# Mutating a nanobody against a DUF2384 protein

The surface this nanobody covers is mostly helical, a patch of leucines, alanines and other nonpolar side chains with neighboring loops and a few charged residues. It belongs to a DUF2384 domain-containing protein from Betaproteobacteria, and the sequence used here may be just one domain of it.

Target sequence: MAGPLQRIATIKEGVQARRLGELSTALARPQEWLLQLLGLPRTTINRKIRNDQMLTTDQSERVLGLARLIGQVAAIVQQSGDPAGFNAAAWVSDWIEKPNPALGNRRPAEFMDTLAGQEVLAGLLAQMQTGAYA

Starting nanobody: QVQLVESGGGLVQPGGSLRLSCAASRSISANTAMGWYRQAPGKERESVASHLSPPRTYYADSVKGRFTISRDNAKNTVYLQMNSLKPEDTAVYYCTTFNFRTLEYSWGQGTQVTVSS

Modelled complex:
């Protein structure tokens, strides 16, 4: 996982809006699903994609937050002996839509549109890694 | 660093078929997506198909029902079966891998597909 200084530099440079289309294609999910997940305004984002413009710092942080959750799951599984055929991005994409008892039976997807919500999810996944989860 | 090598391109008549292959120089993590982009002369590169894990695949609307992407992790290879080819499918086809950590593609050198009478 990249260090704190590298993450700050990446956020300040911004994420190109076209990366959202690439990310949704790679996840095999509709772009609208991703925009809704991250709370990104459709009209503004579609314009930025057409014009090859950058996301704002706040929007970029939310996109990078999804990438970080995927990386966190990949690291957890790798430490457990990385089973053949496991795909962290696919797992997160499914997990995020399933109601979770630790979240009051809400879907993790409902937490992805804010940085605070994303930190809640990162904490939940970290509990799985420490073995404190029941 | 992963190197991607495409093969299987060529000249084919409308309605014909081709199968593209892309070999990776080393094992590709199951935590990546592999796919195909294409670029026709004077146009921007566009996504054609992407494979994440079964059954998760993406296809551009223009190729749905005609193209099939598949992946053989043991051979570090992704395939694109292209059926019912049309002149508008003429393009250089690029194999790609997508890194979810960096949000970036790695690209092969491309293989030419020409659909012409």
């Amino acid at each position: 996982m990249a260090g704190p200084l590298q993450r700050i530099a990446t956020i300040k440079e911004g994420v190109q809006a076209r990366r959202l289309g690439e990310l949704s294609t790679a996840l095999a999910r509709p772009q609208e699903w991703l925009l809704q997940l991250l709370g990104l305004p459709r009209t503004t984002i579609n314009r930025k994609i057409r014009n090859d413009q950058m996301l704002t710092t706040d929007q970029s942080e939310r996109v990078l937050g999804l990438a970080r959750l995927i990386g966190q799951v990949a690291a957890i599984v790798q430490q457990s002996g990385d089973p053949a055929g496991f795909n962290a991005a696919a797992w997160v994409s499914d997990w995020i839509e399933k109601p979770n008892p630790a979240l009051g039976n809400r879907r993790p997807a409902e937490f992805m549109d804010t940085l605070a919500g994303q930190e809640v999810l990162a904490g939940l996944l970290a509990q799985m890694q420490t073995g404190a989860y029941a | 660093q992963v190197q991607l090598v495409e093969s299987g391109g060529g000249l084919v008549q409308p309605g014909g078929s081709l199968r593209l292959s892309c070999a990776a120089s080393r094992s590709i993590s199951a935590n990546t997506a592999m796919g195909w982009y294409r670029q026709a002369p004077g146009k921007e590169r566009e996504s054609v198909a992407s494979h994440l894990s079964p059954p998760r695949t993406y296809y551009a609307d223009s190729v749905k029902g005609r193209f099939t992407i598949s992946r053989d992790n043991a051979k570090n290879t992704v395939y694109l079966q292209m059926n019912s080819l049309k002149p508008e499918d003429t393009a250089v086809y690029y194999c790609t891998t997508f890194n979810f950590r960096t949000l970036e593609y790695s690209w092969g050198q491309g293989t030419q597909v020409t659909v012409s009478s």

All structures and binding changes described here are computed, and none has been confirmed by measurement. Residues are numbered sequentially along each chain, without an antibody numbering scheme.

In the starting model, all three binding loops reach the target. CDR1 lies against target A26, F86 and N87. CDR2 spans the target's stretch around L27 and its helix carrying A90 and D94, while CDR3 meets target residues including E22, L23, A67 and I70. Each mutant is made from, and compared with, the best design so far, called the parent sequence.

Mutant 1. R56E, in CDR2, is predicted to bind much more weakly. The arginine rests on target A90 and forms a salt bridge with target D94, despite the like charge of target R29 nearby. With glutamate, the nanobody has no reliable placement. Repulsion from D94 probably outweighs any attraction to R29.

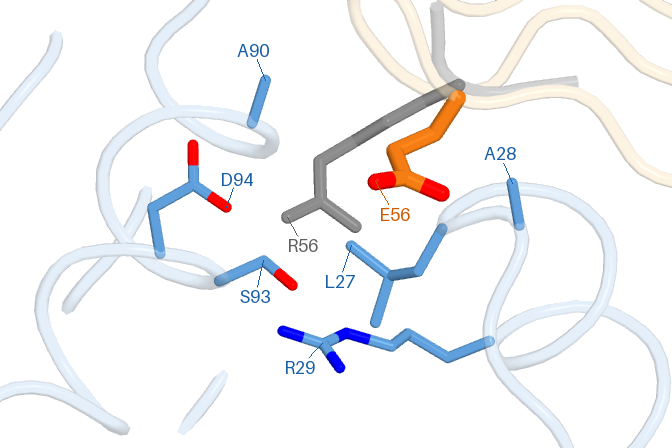
R56E overlaid on the parent pose near target R29, A90 and D94, with the old side chain gray, the new one orange and target residues blue. The close-ups each come from a single predicted structure, whose polar contacts are dashed; the text counts only contacts that most of the models share.

Mutant 2. E104S, in CDR3, ranks higher and becomes the parent sequence. It replaces a negative charge with a small, neutral hydroxyl group. Neither residue keeps a consistent contact with the target, so the contacts do not explain the gain.

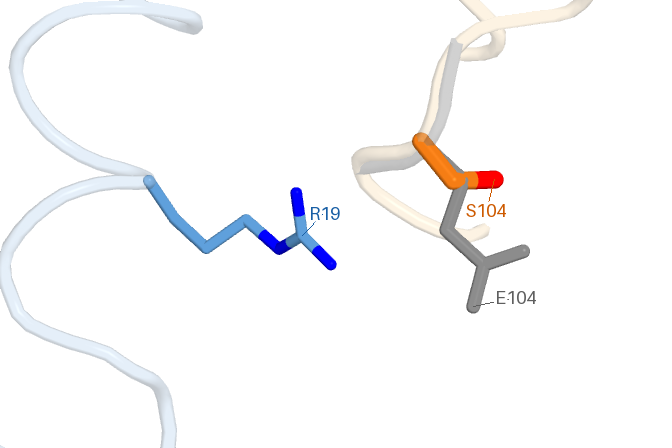
E104S, shown with target R19.

Mutant 3. The calculation disfavors F100Y. This CDR3 phenylalanine nestles among target L23, A26, L27, I70 and A89. The mutant docks differently, with tyrosine against target V77, G81, D82 and F86 and hydrogen bonds to D82 and W91. The original nonpolar site likely has little to offer a hydroxyl group.

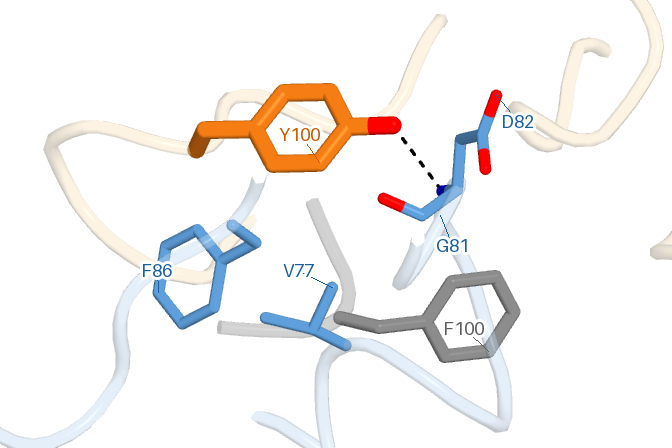
F100Y with target V77, G81, D82 and F86, the parent overlaid on the mutant's pose.

Mutant 4. A33V, in CDR1, brings a large predicted loss. Alanine sits directly against target A26, and with valine the model finds no convincing way to dock. The fit may be too close for a side chain that branches right next to the backbone.

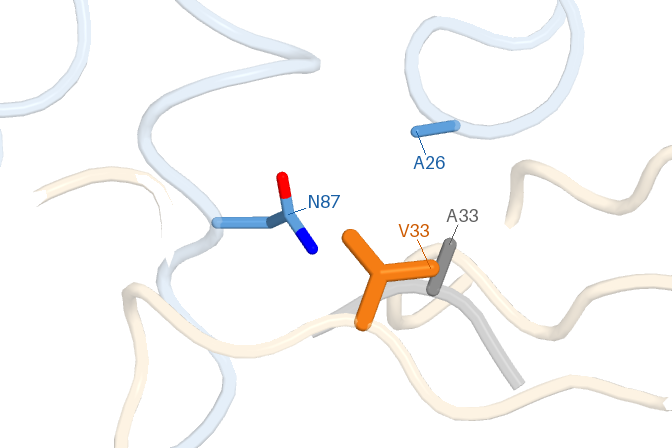
A33V beside target A26 and N87.

Mutant 5. Together, T32A and Y58S rank far lower. In the parent sequence, the backbone of T32 hydrogen bonds to target N87, and Y58 lies across target T25 and A28. The mutant's placement is uncertain. Since alanine could keep a backbone bond, the missing ring is a plausible cause, but the pair does not separate the two effects.

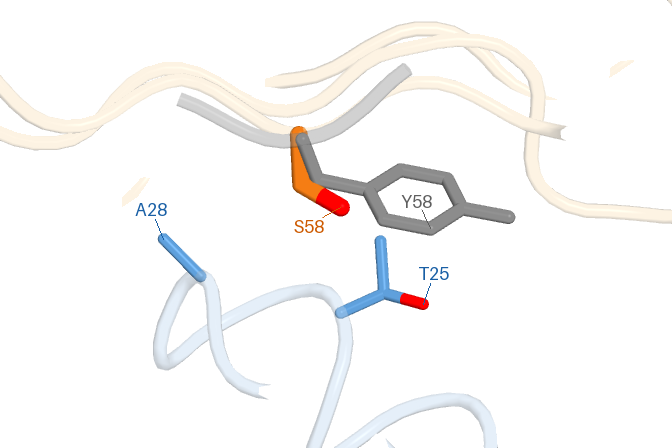
Y58S beside target T25 and A28.

Mutant 6. N31R is predicted to destabilize the complex severely. This CDR1 asparagine only grazes target A74, yet arginine leaves the nanobody without a dependable pose. So slight a contact cannot explain the loss, though a long, charged side chain may be hard to accommodate beside this largely nonpolar surface.

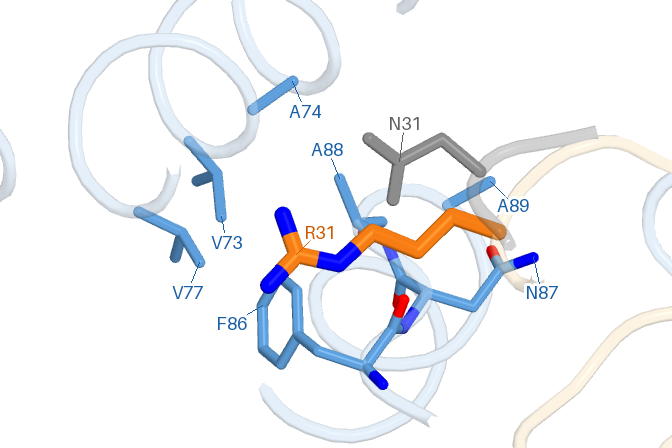
N31R overlaid on the parent pose near target A74, V77, F86 and A88.

Mutant 7. L52Q with Y58F is strongly disfavored. L52 fits against target L27, N87, A89 and A90, and its backbone hydrogen bonds to N87, while Y58 covers target T25 and A28. No clear binding mode emerges for the mutant. A polar amide probably suits the leucine's site poorly, although losing the tyrosine hydroxyl could also contribute.

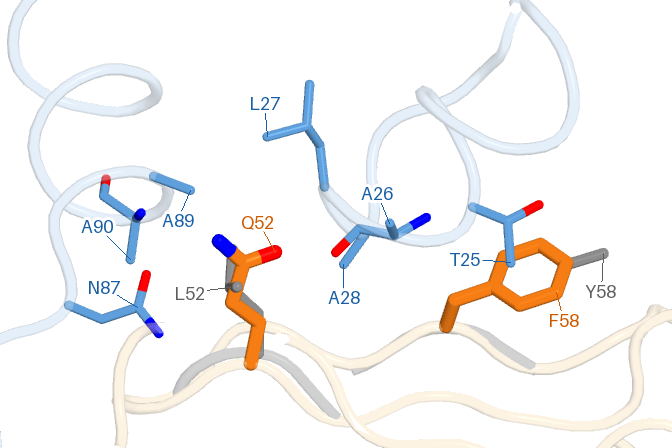
L52Q and Y58F overlaid on the parent pose, with target T25, L27, A28, N87 and A90.

Mutant 8. Combining R56E with F98M gives a large predicted loss. The mutations remove the salt bridge to target D94 and an aromatic ring that meets target E22, L23 and A26, and docking becomes unreliable. R56E is already strongly disfavored alone, so this says little about methionine at position 98.

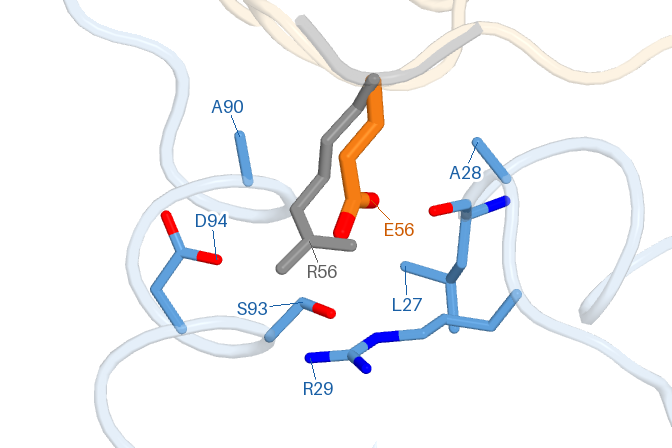
R56E in the double mutant, overlaid on the parent pose near target R29, A90 and D94.

Mutant 9. A30S is predicted to bind more tightly and joins E104S in the parent sequence. Serine keeps alanine's contact with target F86 and adds a hydrogen bond to target A88. That bond runs from backbone to backbone, so the side chain may help indirectly, by changing how CDR1 sits.

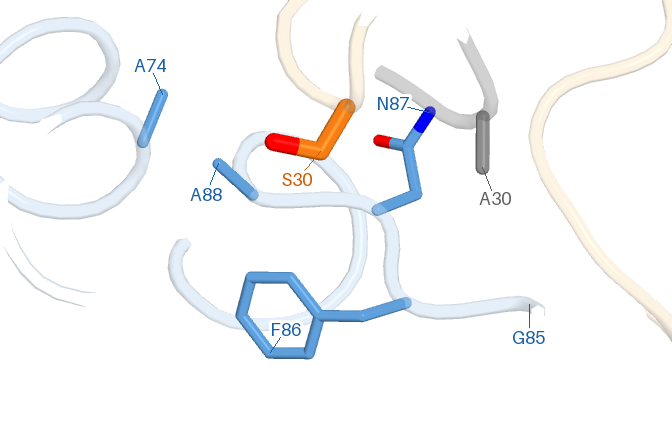
A30S beside target F86, N87 and A88.

Mutant 10. Y58D ranks far below the parent sequence. The broad ring over target T25 and A28 gives way to a short carboxylate, and the model cannot place the nanobody with confidence. Aspartate likely covers too little of this surface, and its charge is costly to shield from water.

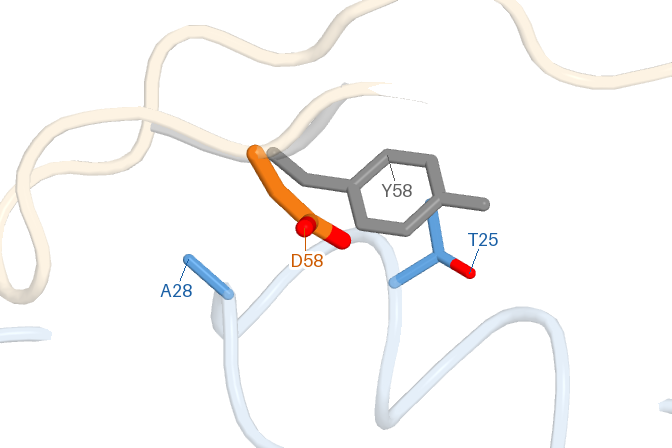
Y58D overlaid on the parent pose beside target T25 and A28.

Mutant 11. L52T is predicted to bind far more weakly. Leucine links target L27 with the target segment carrying N87, A89 and A90, whereas threonine yields no trustworthy pose. This single mutation shows that position 52 matters in its own right, probably because the site needs leucine's reach and nonpolar character.

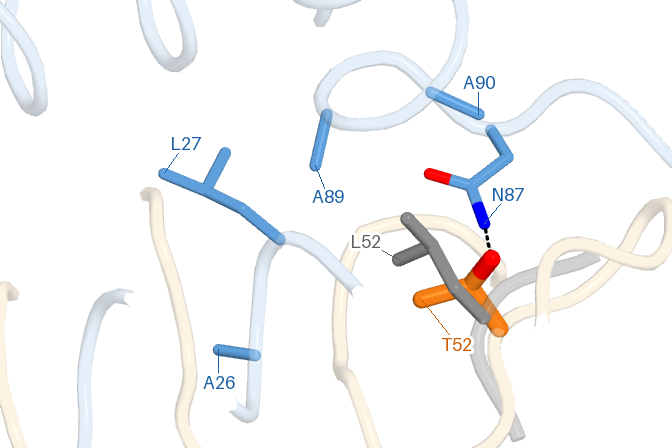
L52T among target L27, N87, A89 and A90.

Mutant 12. S50M with Y105S produces a large predicted gain, and both enter the parent sequence. M50 keeps the contact with target T25 and extends to A26. S105 hydrogen bonds to target E22, where tyrosine simply leans on it. Elsewhere, nanobody L103 picks up target V63 and L64, while nanobody N31 draws back from target A74. Better packing and the new bond may both help, but neither mutation is tested alone.

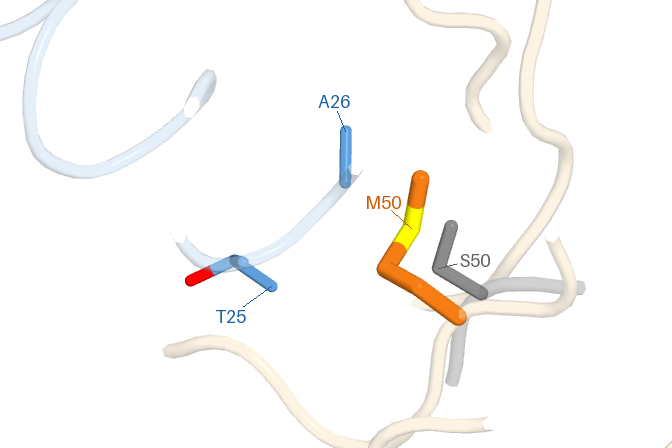
S50M beside target T25 and A26.

Mutant 13. R101N leaves the ranking about the same and is not carried forward. This CDR3 arginine only brushes target M1 and A67, and asparagine settles against M1. The positive charge appears to contribute little here.

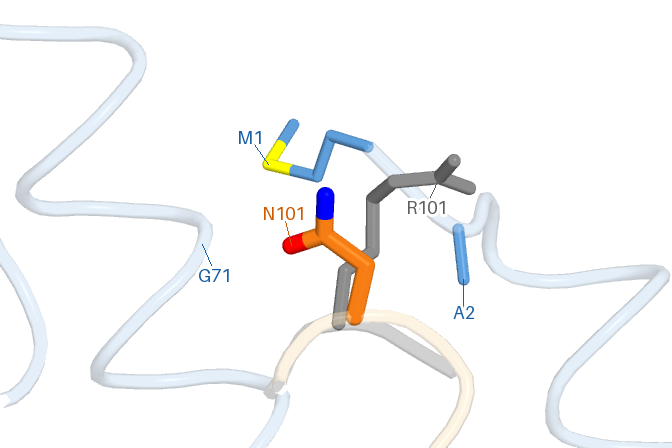
R101N with target M1, A2 and G71.

Mutant 14. S105G is predicted to destabilize the complex greatly. The hydrogen bond to target E22 disappears, the pose shifts, and nanobody L52 loses touch with target A89. This suggests that the serine hydroxyl helps hold the nanobody in position, though glycine's flexibility could also play a part.

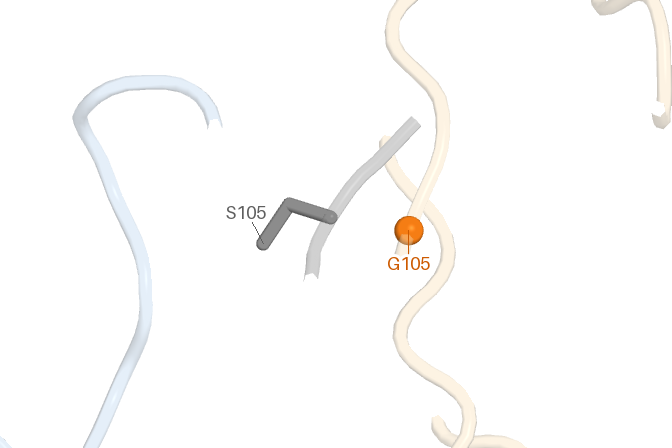
S105G, with the parent overlaid on the mutant's pose and no target residue close enough to draw.

Mutant 15. Y58Q ranks lower. Glutamine keeps the contact with target A28 and hydrogen bonds to the backbone of target R29, but it gives up target T25, and nanobody L103 loses target V63. The new bond apparently does not repay the packing that the ring provides.

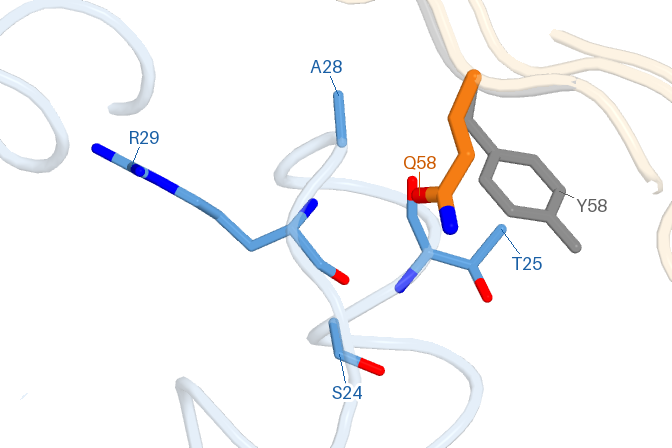
Y58Q beside target T25, A28 and R29.

Mutant 16. R101Q with S104T makes no clear difference to predicted binding, so the parent sequence stays. Q101 rests on target M1, which arginine only skims, and position 104 still has no lasting target contact. Both sites seem tolerant of these polar replacements, although opposing effects could cancel.

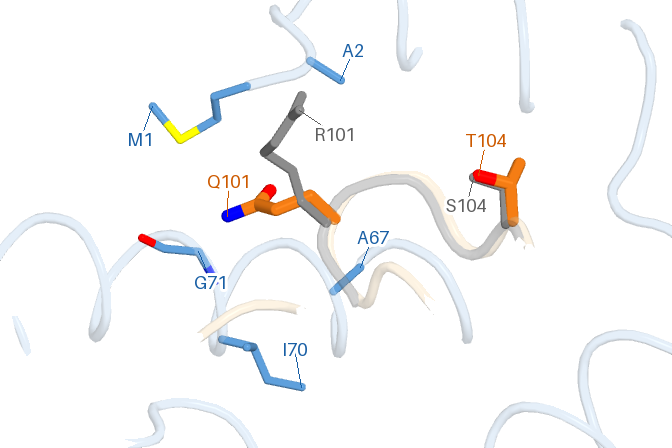
R101Q and S104T with target M1, A67, I70 and G71.

Mutant 17. F98L with F100I is disfavored by the calculation. Both smaller side chains lose target A26, and I100 also loses target L27. Nanobody L52 comes away from target L27, A89 and A90, while nanobody R101 gains target G71. Being hydrophobic seems insufficient without the rings' size and shape, though the loss cannot be assigned to either mutation.

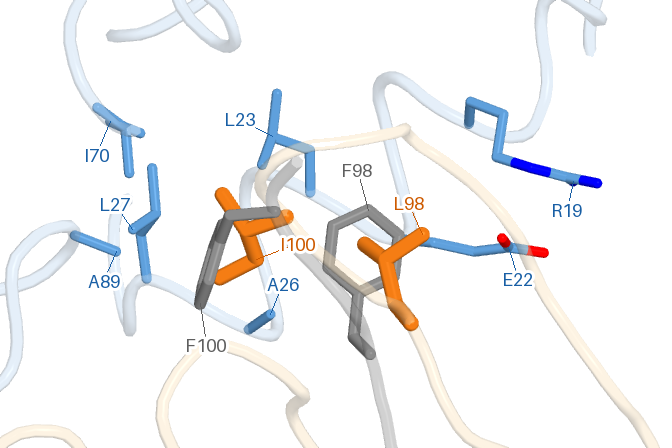
F98L and F100I among target L23, A26, L27, I70 and A89.

Mutant 18. N31D ranks about level with the parent sequence and is not kept. Asparagine has only glancing contact with target I70, A74 and A88, and aspartate makes none that persists. Alongside N31R, which comes from an earlier parent sequence, this suggests that the position accepts a similar-sized residue more readily than a long, positive one.

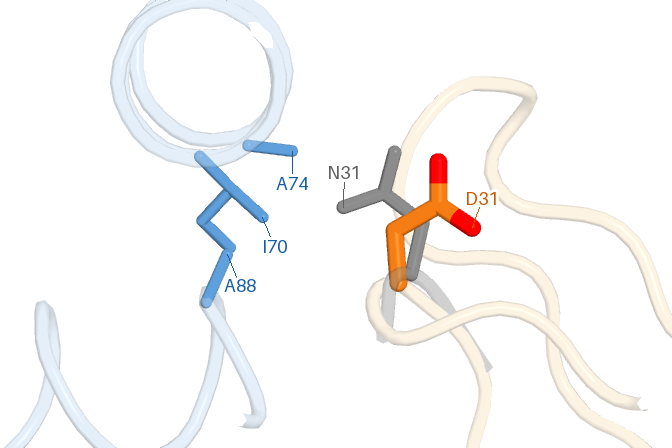
N31D with target I70, A74 and A88.

The best design overall is mutant 12, which carries A30S, S50M, E104S and Y105S. It ranks far higher than the starting nanobody, and its interface is predicted with confidence.

Final nanobody: QVQLVESGGGLVQPGGSLRLSCAASRSISSNTAMGWYRQAPGKERESVAMHLSPPRTYYADSVKGRFTISRDNAKNTVYLQMNSLKPEDTAVYYCTTFNFRTLSSSWGQGTQVTVSS

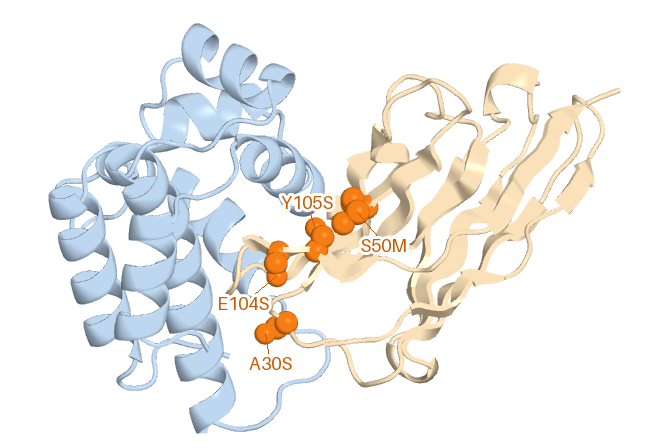
The final complex, with the target pale blue, the nanobody pale orange and side chains that differ from the start as orange spheres.

For this target, the predictions favor a well-filled hydrophobic center. Nanobody F98, F100 and L52 together cover target L23, A26, L27, I70 and A89, with L103 extending toward target V63 and L64. Around target T25 to A28, the preferred nanobody has a small alanine at 33, a broad tyrosine at 58 and methionine at 50, the last supported only in combination with S105.

Around that center, the calculation favors specific polar partners: arginine at 56 for target D94, serine at 105 for target E22, and serine at 30, whose backbone pairs with target A88. The backbones of nanobody T32 and L52 hold target N87. Position 104 does better with a small neutral residue than with glutamate, and 101 tolerates neutral amides.

The changes to avoid, by these predictions, are negative charge at 56, short or polar replacements at 52, loss of the ring at 58, a hydroxyl on the ring at 100, and shrinking both central phenylalanines together. Valine at 33, arginine at 31 and glycine at 105 are also strongly disfavored.